Sequence changes in a minibinder against an Actinomycetes alpha/beta fold hydrolase

The target is an alpha/beta fold hydrolase from Actinomycetes, and the site examined here poses a mixed chemical problem. Greasy patches of methionine, leucine and phenylalanine lie among lysines and arginines, with a few acidic residues nearby. A binder must cover the greasy surface while placing charges that suit their neighbors. The starting design was a 90-residue helical minibinder. All structures and all changes in binding described here were computed by a model that scores predicted interfaces; none was measured.

Target sequence: MTDRAASSRRLTVCGDIELHFHDTGEQGDRPVLVLLHGGGPGASGWSNYCRNIGPLSAGRRVLTFDFPQFGESSKVELPEDEVFPSTYVEAVTEAVTALGIERVDVVGNSLGAGAACLMAHRNPDLVRRMILMGPGGIQRSVMTPVPMDALKRMFTYYNPGPPSRAVMKEILQSLLHDPDQLTEDVVDERFEASIEPETLALFSTQRKQRLTDVTSFMHELTQPTLVVFGLDDRVTPFDSCLLFAKTLPDCELLVLPKAGHWVMWELPDRFNRAVVEFLDADRVPSNDTHPS

Starting design: DEEFKRKYDVVARVAFNLYFYGPPDDDLDEIFNLILAAENEEELYNALKKLRIFLERSEFGKANEKFSEFLSTLSEEERKIVEKLLPELF

A model of the two together, with the target as the first chain:
């Protein structure tokens, strides 16, 4: 069991951003695994991956980041010319490099999956393999309508707001196939984080930035990739998995019934086994055949 | 109520894609939030009136290739709803 407090580390990156992360330390010879959280109110690396860090760190070092603006990282405004989430990716990339790590595997959830794609695109030699769970940064559905209830609650949480524990609980319930699995301590933690004074001030006034569209470059992402979707995901369109399968050069799909957007939290054992199996498998690189 | 939710889900998804593919714009951000926050047809209609005015005076929606590709993914039923409520997109 990874000790949350003892694993906590901080680095200053991008000039003046204090980036917080959890670091399990060296454990074997496997590539370092980076975990990237989603973008919901009150999100953090630990709250996203608390059921995964320990099991996944058996035989590998696991780094679980809080993006800038989230968790215990600096609550900074993004640059005026930001193409979101460039600053998050730069901060994580700089932190990994500052730790002397030359190659990583990456798990990303939602926003974190879009960030993983951007990280791999900008740093192709840094990222070995990716696991993308309910990926954000893609806005194409190939099938008929996705309910907007979850996105409504997430995007209106601060504006018009007001933030409340009741709305936070509704948001977190919408991430799960079985909302009865949600525990009150998770609601408390996410709500408290969402109304921390600097966080509240930041997200109550922050204007939308230009967004990265992953579809513009995903065909160039040659890294072996596992895409994971819960069949009941109400945040990201499930059928976008077909776009990933048809566009990513080297893509495997795992679709799990009785799981929502938070597959890693709702089905931790199944998710953790799939991640380890994918990361430890021998693979022939996409389009990498013997030179003639 | 069921009719409202059906209209809302389609319109909110369209608004989200305008927001996703569009440049930062304070009026569009406000309109997007009003659409998402709508709890009934009156609120949705009022937000859509603002969006229609924005679309008439902006070249964005007609010139954006990625947004046009999104619109092409709408089902026949969804397209009919959008054509009725946001004719400026077509």
């Amino acid at each position: 069991m990874t000790d949350r407090a003892a694993s906590s580390r901080r680095l200053t990156v991008c000039g003046d951003i204090e980036l917080h992360f959890h670091d399990t330390g060296e454990q074997g010879d496997r590539p370092v695994l980076v975990l990237l959280h989603g973008g919901g109110p009150g999100a953090s690396g630990w709250s996203n991956y608390c059921r995964n860090i320990g099991p996944l760190s058996a035989g590998r070092r696991v780094l679980t980041f809080d993006f800038p603006q989230f968790g215990e990282s600096s609550k900074v405004e993004l640059p005026e010319d930001e193409v979101f989430p460039s600053t998050y990716v730069e901060a994580v990339t700089e932190a990994v490099t500052a730790l002397g790590i030359e190659r990583v595997d990456v798990v990303g959830n939602s926003l974190g999956a879009g960030a993983a794609c951007l990280m791999a695109h900008r740093n192709p030699d840094l990222v070995r393999r990716m696991i993308l769970m309910g990926p954000g940064g893609i806005q194409r559905s190939v099938m008929t309508p996705v309910p907007m209830d979850a996105l409504k609650r997430m995007f209106t949480y601060y504006n018009p707001g007001p933030p409340s524990r009741a709305v936070m609980k509704e948001i977190l319930q919408s991430l799960l196939h079985d909302p009865d699995q949600l525990t009150e301590d998770v609601v408390d933690e996410r709500f408290e984080a969402s109304i921390e004074p600097e966080t509240l001030a930041l997200f109550s006034t922050q204007r939308k930035q230009r967004l990265t569209d992953v579809t513009s470059f995903m065909h160039e992402l040659t890294q072996p990739t596992l895409v994971v979707f819960g069949l009941d995901d109400r945040v990201t369109p499930f059928d976008s998995c077909l776009l990933f399968a048809k566009t990513l050069p080297d893509c495997e799909l795992l679709v799990l019934p009785k799981a929502g957007h938070w597959v890693m939290w709702e089905l931790p054992d199944r998710f953790n086994r799939a991640v380890v199996e994918f990361l430890d498998a021998d693979r022939v690189p996409s389009n990498d055949t013997h030179p003639s | 109520d069921e009719e409202f939710k059906r209209k809302y889900d389609v319109v909110a998804r369209v608004a989200f894609n305008l927001y996703f593919y569009g440049p930062p714009d304070d009026d569009l951000d406000e309109i997007f939030n009003l659409i998402l926050a709508a709890e009934n047809e009156e609120e949705l209609y009022n937000a859509l009136k603002k969006l229609r005015i924005f679309l008439e005076r902006s070249e964005f929606g007609k010139a954006n290739e990625k947004f046009s590709e999104f619109l092409s993914t709408l089902s026949e039923e969804e397209r009919k709803i959008v054509e009725k409520l946001l004719p400026e997109l077509f």

In the starting model, helix 1 of the binder supplied most of the nonpolar contact, with Phe16, Tyr19 and Phe20 facing the target's Phe155, Gln139 and Leu211. Helix 2 added Leu36 and Ala37, and charged residues such as Asp26, Lys66 and Glu69 paired with target residues of opposite charge. Each variant below was compared with the template, meaning the best design so far.

The first variant carried Y19D and Y21T, both on helix 1. Set against the template, it was predicted to be a weaker binder, and the template was kept. Tyr19 had lain against the target's Phe155 and Lys208; Asp19 instead formed salt bridges with target Lys208 and Arg210. Thr21 kept only a slight contact with target Gln139. The new charge pairs probably did not repay the lost aromatic surface, though the two mutations were not separated.

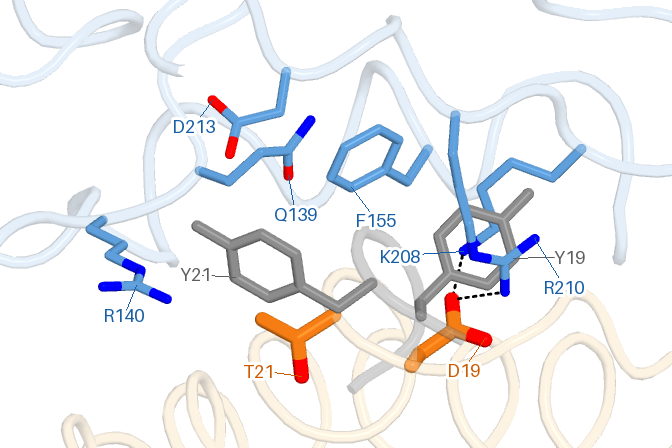
Close-up of Y19D and Y21T, old side chains gray and new ones orange, with target residues including Phe155, Lys208 and Arg210 in blue. The close-ups each come from a single predicted structure, whose polar contacts are dashed; the text counts only contacts that most of the models share.

The next variant combined K5E on helix 1 with A37L on helix 2. The predicted outcome for engagement of the target was a loss, and the template stayed as it was. Lys5 had lightly touched target Pro147 and Asp149, and Glu5 held no steady contact. Leu37 kept Ala37's contact with target Pro160 and added Thr156. Nearby, binder residues Ala38 and Glu39 lost their polar links to target Lys152. An acid near Asp149 may be unfavorable, but the pair leaves the blame unassigned.

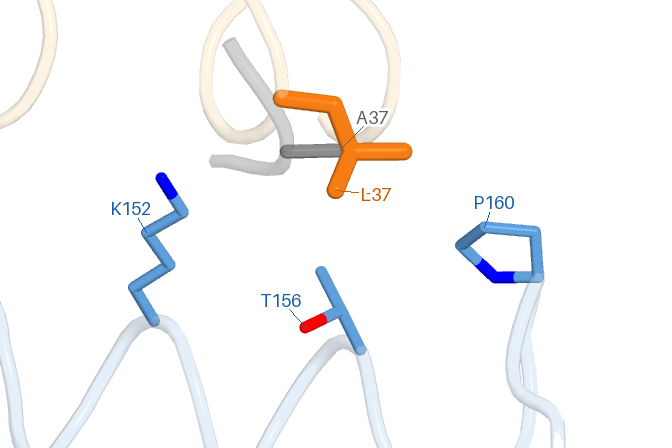
Close-up of A37L, with target residues Lys152, Thr156 and Pro160.

Y19F on helix 1 was then paired with F70W on helix 4. What this variant did, basically, was boost predicted binding, and it became the new template. Phe19 met target Lys208, Gln209 and Arg210, and its backbone gained a hydrogen bond to Arg210. Position 70 touched target Gln139 only lightly before and after. Losing the tyrosine's polar hydroxyl may have suited this contact, but the contribution of Trp70 was not isolated.

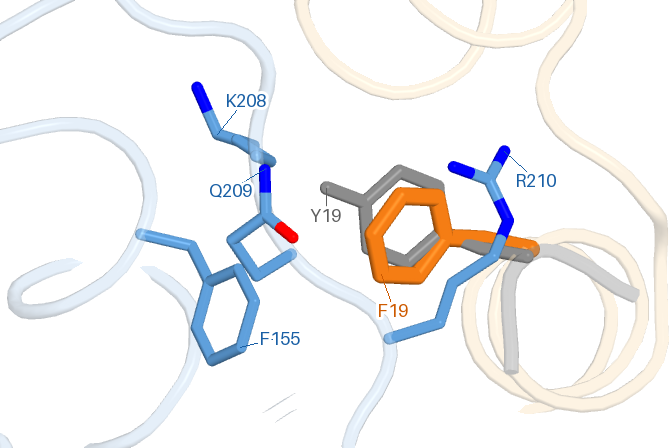
Close-up of Y19F, with target residues Phe155, Lys208, Gln209 and Arg210.

The following variant joined D26N on helix 2 to E39R in the loop after it. The result was plain: it was predicted to bind the target worse, and it was not carried forward. Asp26 had formed a salt bridge with target Arg207, which the neutral Asn26 could not replace. Glu39 had paired with target Lys152, whereas Arg39 found no steady partner. Lost charge pairing is the likely reason, with the two contributions unresolved.

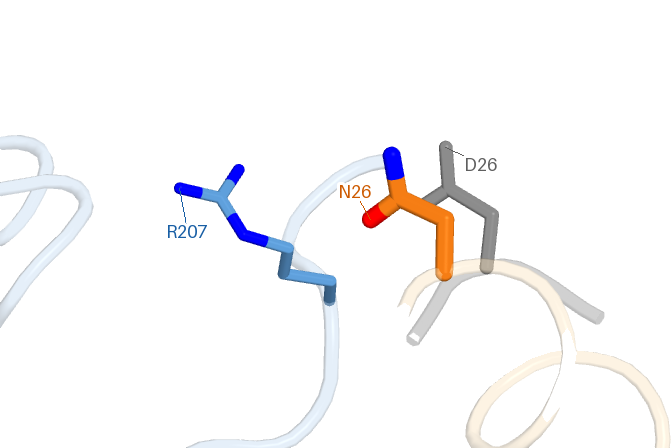
Close-up of D26N, with target residue Arg207.

F20Y on helix 1 and L36W on helix 2 were tested together. Set against the template, this variant was predicted to be a much weaker binder, and it was dropped. Phe20 had spanned target Gly137, Gln139, Leu211 and Asp213, but Tyr20 kept only Leu211. Trp36 reached target Leu151, Lys152 and Phe155, yet the backbone hydrogen bond from position 36 to Lys152 was gone. The bulkier tryptophan may have fitted poorly, although either mutation could have contributed.

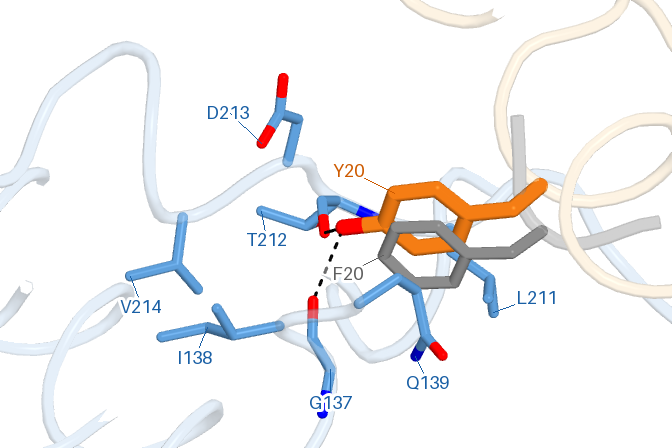
Close-up of F20Y, with target residues including Gly137, Gln139, Leu211 and Asp213.

A37L returned, this time with E78D on helix 5 and in a template that already held Phe19. The predicted outcome for engagement of the target was an improvement, and both mutations were carried forward. Leu37 again covered target Thr156 and Pro160, more than Ala37 had reached. Position 78 went from a slight contact with target Pro145 to none. Binder Asn33 also gained a hydrogen bond to target Asn159. The larger nonpolar side chain plausibly helped; its earlier failure came with K5E and a different residue at position 19.

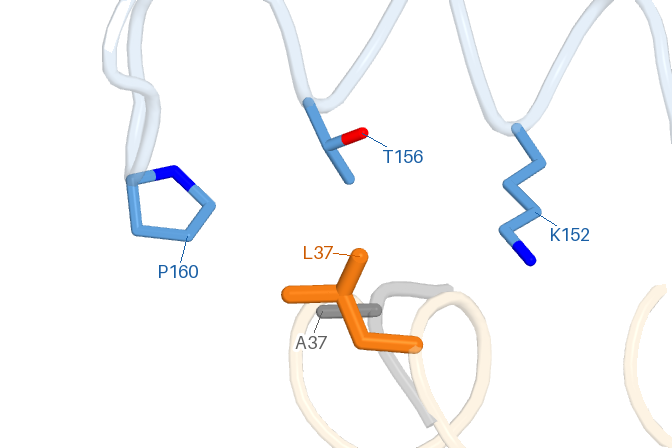
Close-up of A37L, with target residues Lys152, Thr156 and Pro160.

Next came R6K with F19Y, both on helix 1. What this variant did, basically, was reduce predicted binding by a large margin, so the template stood. Position 6 had no steady target contact with either residue. Tyr19 still met target Phe155 and Lys208 but lost Arg210, and its backbone hydrogen bond moved from Arg210 to Lys208. Farther along the helix, the salt bridge between binder Lys5 and target Asp149 disappeared. The added hydroxyl may be poorly accommodated.

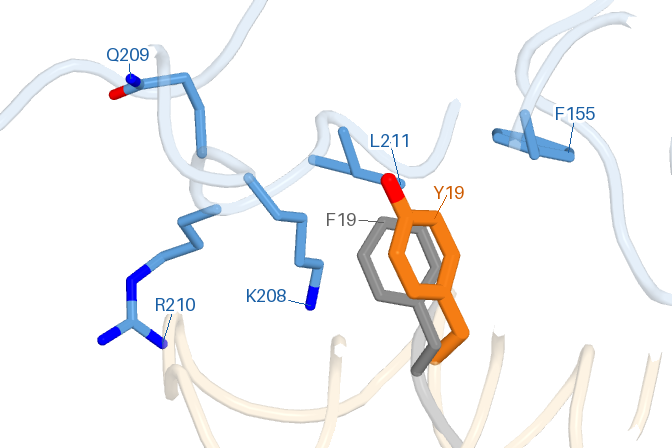
Close-up of F19Y, with target residues including Phe155, Lys208 and Arg210.

F19Y was tried again, now with E69K on helix 4. This variant was predicted to bind the target far worse, and it was rejected. Tyr19 kept Phe155 and Lys208 but lost both its contacts with target Arg210. Glu69 had formed a salt bridge with target Arg140, and Lys69 put a like charge there instead. That repulsion is a reasonable contributor, alongside the change at position 19.

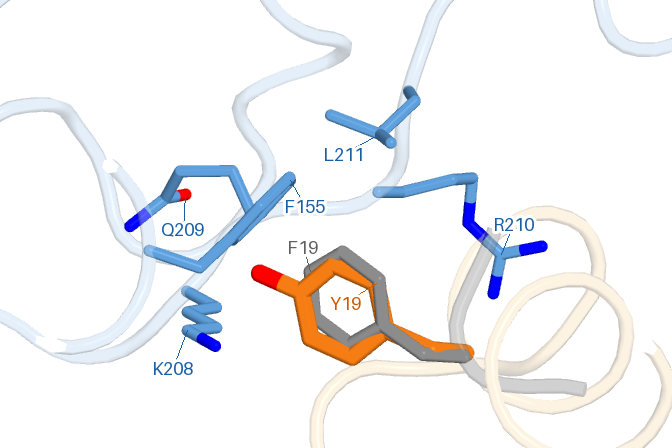
Close-up of F19Y, with target residues including Phe155, Lys208 and Arg210.

Another variant paired F19Y with W70F, restoring the starting residues at both positions. Set against the template, it was predicted to be a much weaker binder, and the template was retained. Tyr19 again lost target Arg210, and Phe70 lost Trp70's light contacts with Gln139 and Arg140. The salt bridges from binder Lys5 to Asp149 and from Asp29 to Arg210 also vanished. The result agrees with the earlier gain from Phe19 and Trp70 together, without dividing the credit.

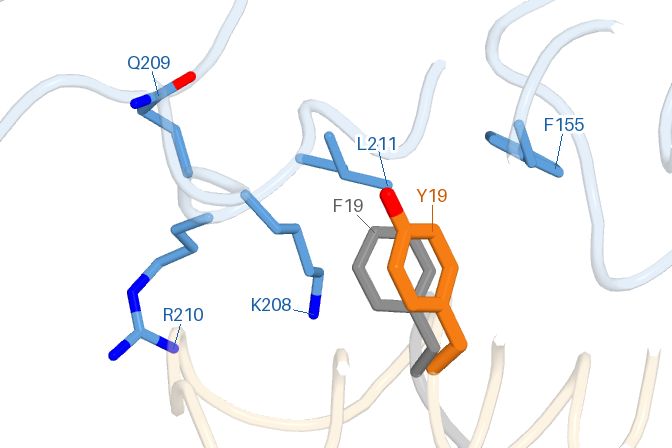
Close-up of F19Y, with target residues including Phe155, Lys208 and Arg210.

P23V, in the loop before helix 2, was combined with D26Y on that helix. The predicted outcome for engagement of the target was a loss, and the mutations were not kept. Position 23 touched target Arg210 slightly with either residue. Asp26 gave up its salt bridge with target Arg207, and Tyr26 made only slight contact there. As with asparagine, the missing negative charge is the probable cause.

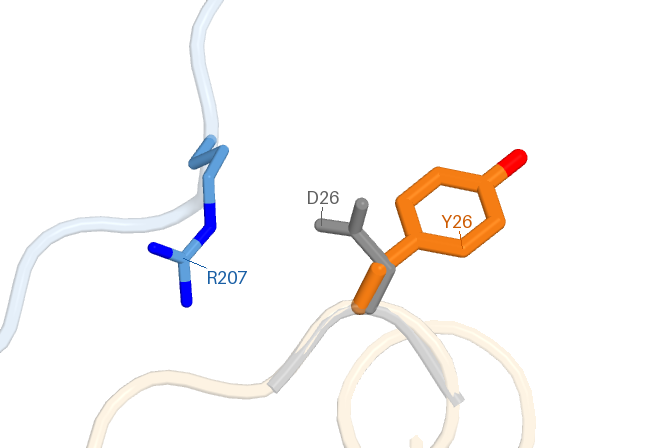
Close-up of D26Y, with target residue Arg207.

F16W and F20T changed two aromatic positions on helix 1. What this variant did, basically, was reduce predicted binding, leaving the template unchanged. Phe16 had touched target Gln139, Met148, Leu151 and Phe155; Trp16 kept the last two and added Pro147. Thr20 kept Gln139 but lost Gly137. The smaller, more polar threonine probably covered less surface, though Trp16 may also have cost something.

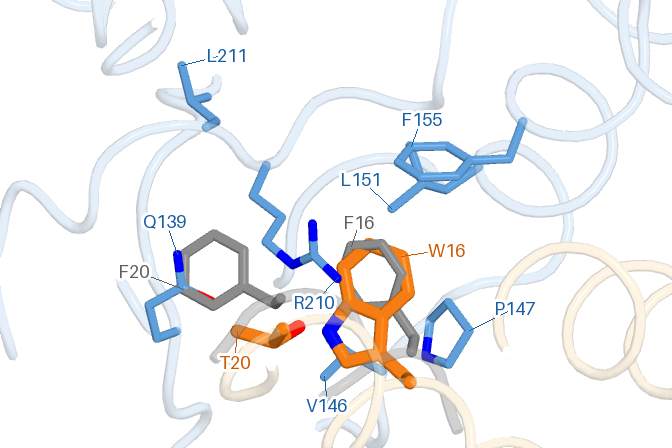
Close-up of F16W and F20T, with target residues including Gln139, Pro147, Leu151 and Phe155.

R13F on helix 1 was joined by K66Y on helix 4. Despite a broad new contact, this variant was predicted to bind the target far worse, and it was discarded. Phe13 reached target Met143, Thr144, Pro145, Val146, Met148 and Pro237, where Arg13 had met only Met148. Tyr66, however, replaced a salt bridge with target Asp213 by contact with Arg140, and Phe19 lost its contacts with Phe155 and Arg210. Those losses may have outweighed the added surface.

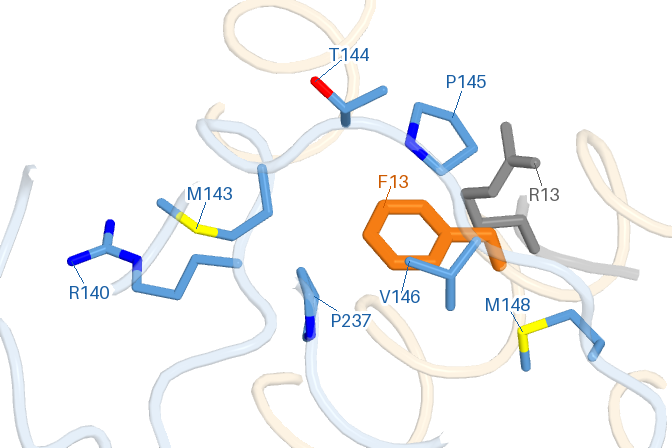
Close-up of R13F, with target residues including Met143, Pro145, Met148 and Pro237.

R13S was also tested, with Y21R, both on helix 1. Set against the template, this variant was predicted to be a weaker binder, and it was not adopted. Ser13 exchanged target Met148 for Pro145. Arg21 contacted Gln139 and its side chain hydrogen-bonded to that residue's backbone, while Phe19 lost Phe155. Arg21 also lay in a region containing target Arg140, so repulsion is possible, but the contacts do not settle the cause.

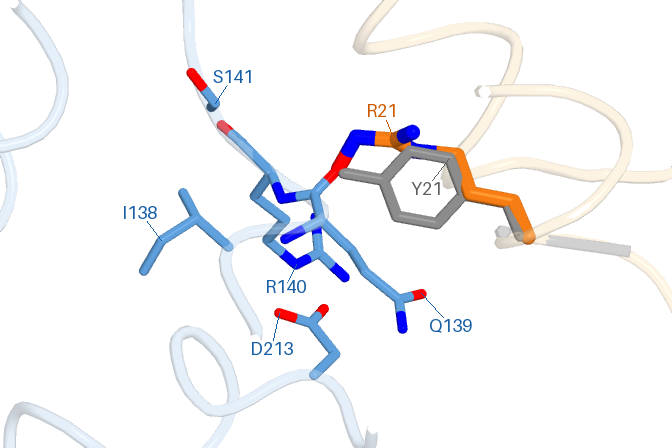
Close-up of Y21R, with target residues including Gln139, Arg140 and Asp213.

F19Y appeared once more, with L36A on helix 2. The predicted outcome for engagement of the target was a large loss, and the template remained in place. Tyr19 kept Phe155, Lys208 and Arg210 and even added a side-chain hydrogen bond to the backbone of Gln209. Ala36 retained target Lys152 but lost Thr156. The shorter side chain probably left surface uncovered, yet the contacts at position 19 do not explain a loss there.

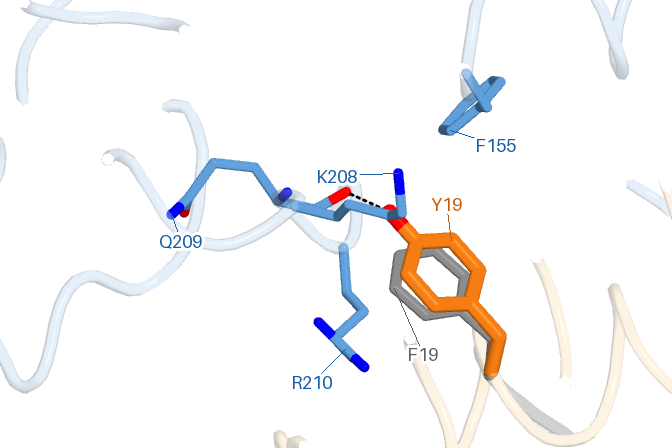
Close-up of F19Y, with target residues Phe155, Lys208, Gln209 and Arg210.

The best design therefore carried Y19F, F70W, A37L and E78D, and was predicted to bind far better than the starting design.

Final design: DEEFKRKYDVVARVAFNLFFYGPPDDDLDEIFNLILLAENEEELYNALKKLRIFLERSEFGKANEKFSEWLSTLSEEDRKIVEKLLPELF

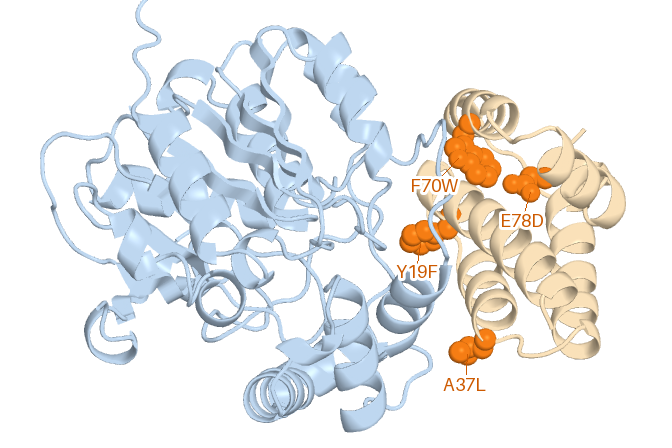
The whole final complex, target pale blue and binder pale orange, with side chains that differ from the start shown as orange spheres.

For this target, the predictions favor a nonpolar core on helices 1 and 2 of the binder, framed by matched charges. Position 19 favored phenylalanine: every variant returning it to tyrosine fell far behind, though always with a second mutation. Phenylalanine also remained the best choice tried at positions 16 and 20, and leucine at 36, where both tryptophan and alanine came with large losses. Leucine at 37 can cover Thr156 and Pro160, but its benefit was never isolated. Around this core, an acid at 26 suits Arg207, an acid at 69 suits Arg140, and a lysine at 66 suits Asp213. The predictions advise against removing or reversing these charges, and against trading aromatic surface on helix 1 for polar groups. They also caution that extra contacts, like those of Phe13, need not bring stronger predicted binding. Because all the mutations were tested in pairs, these preferences remain provisional, and whether the design truly binds is unknown.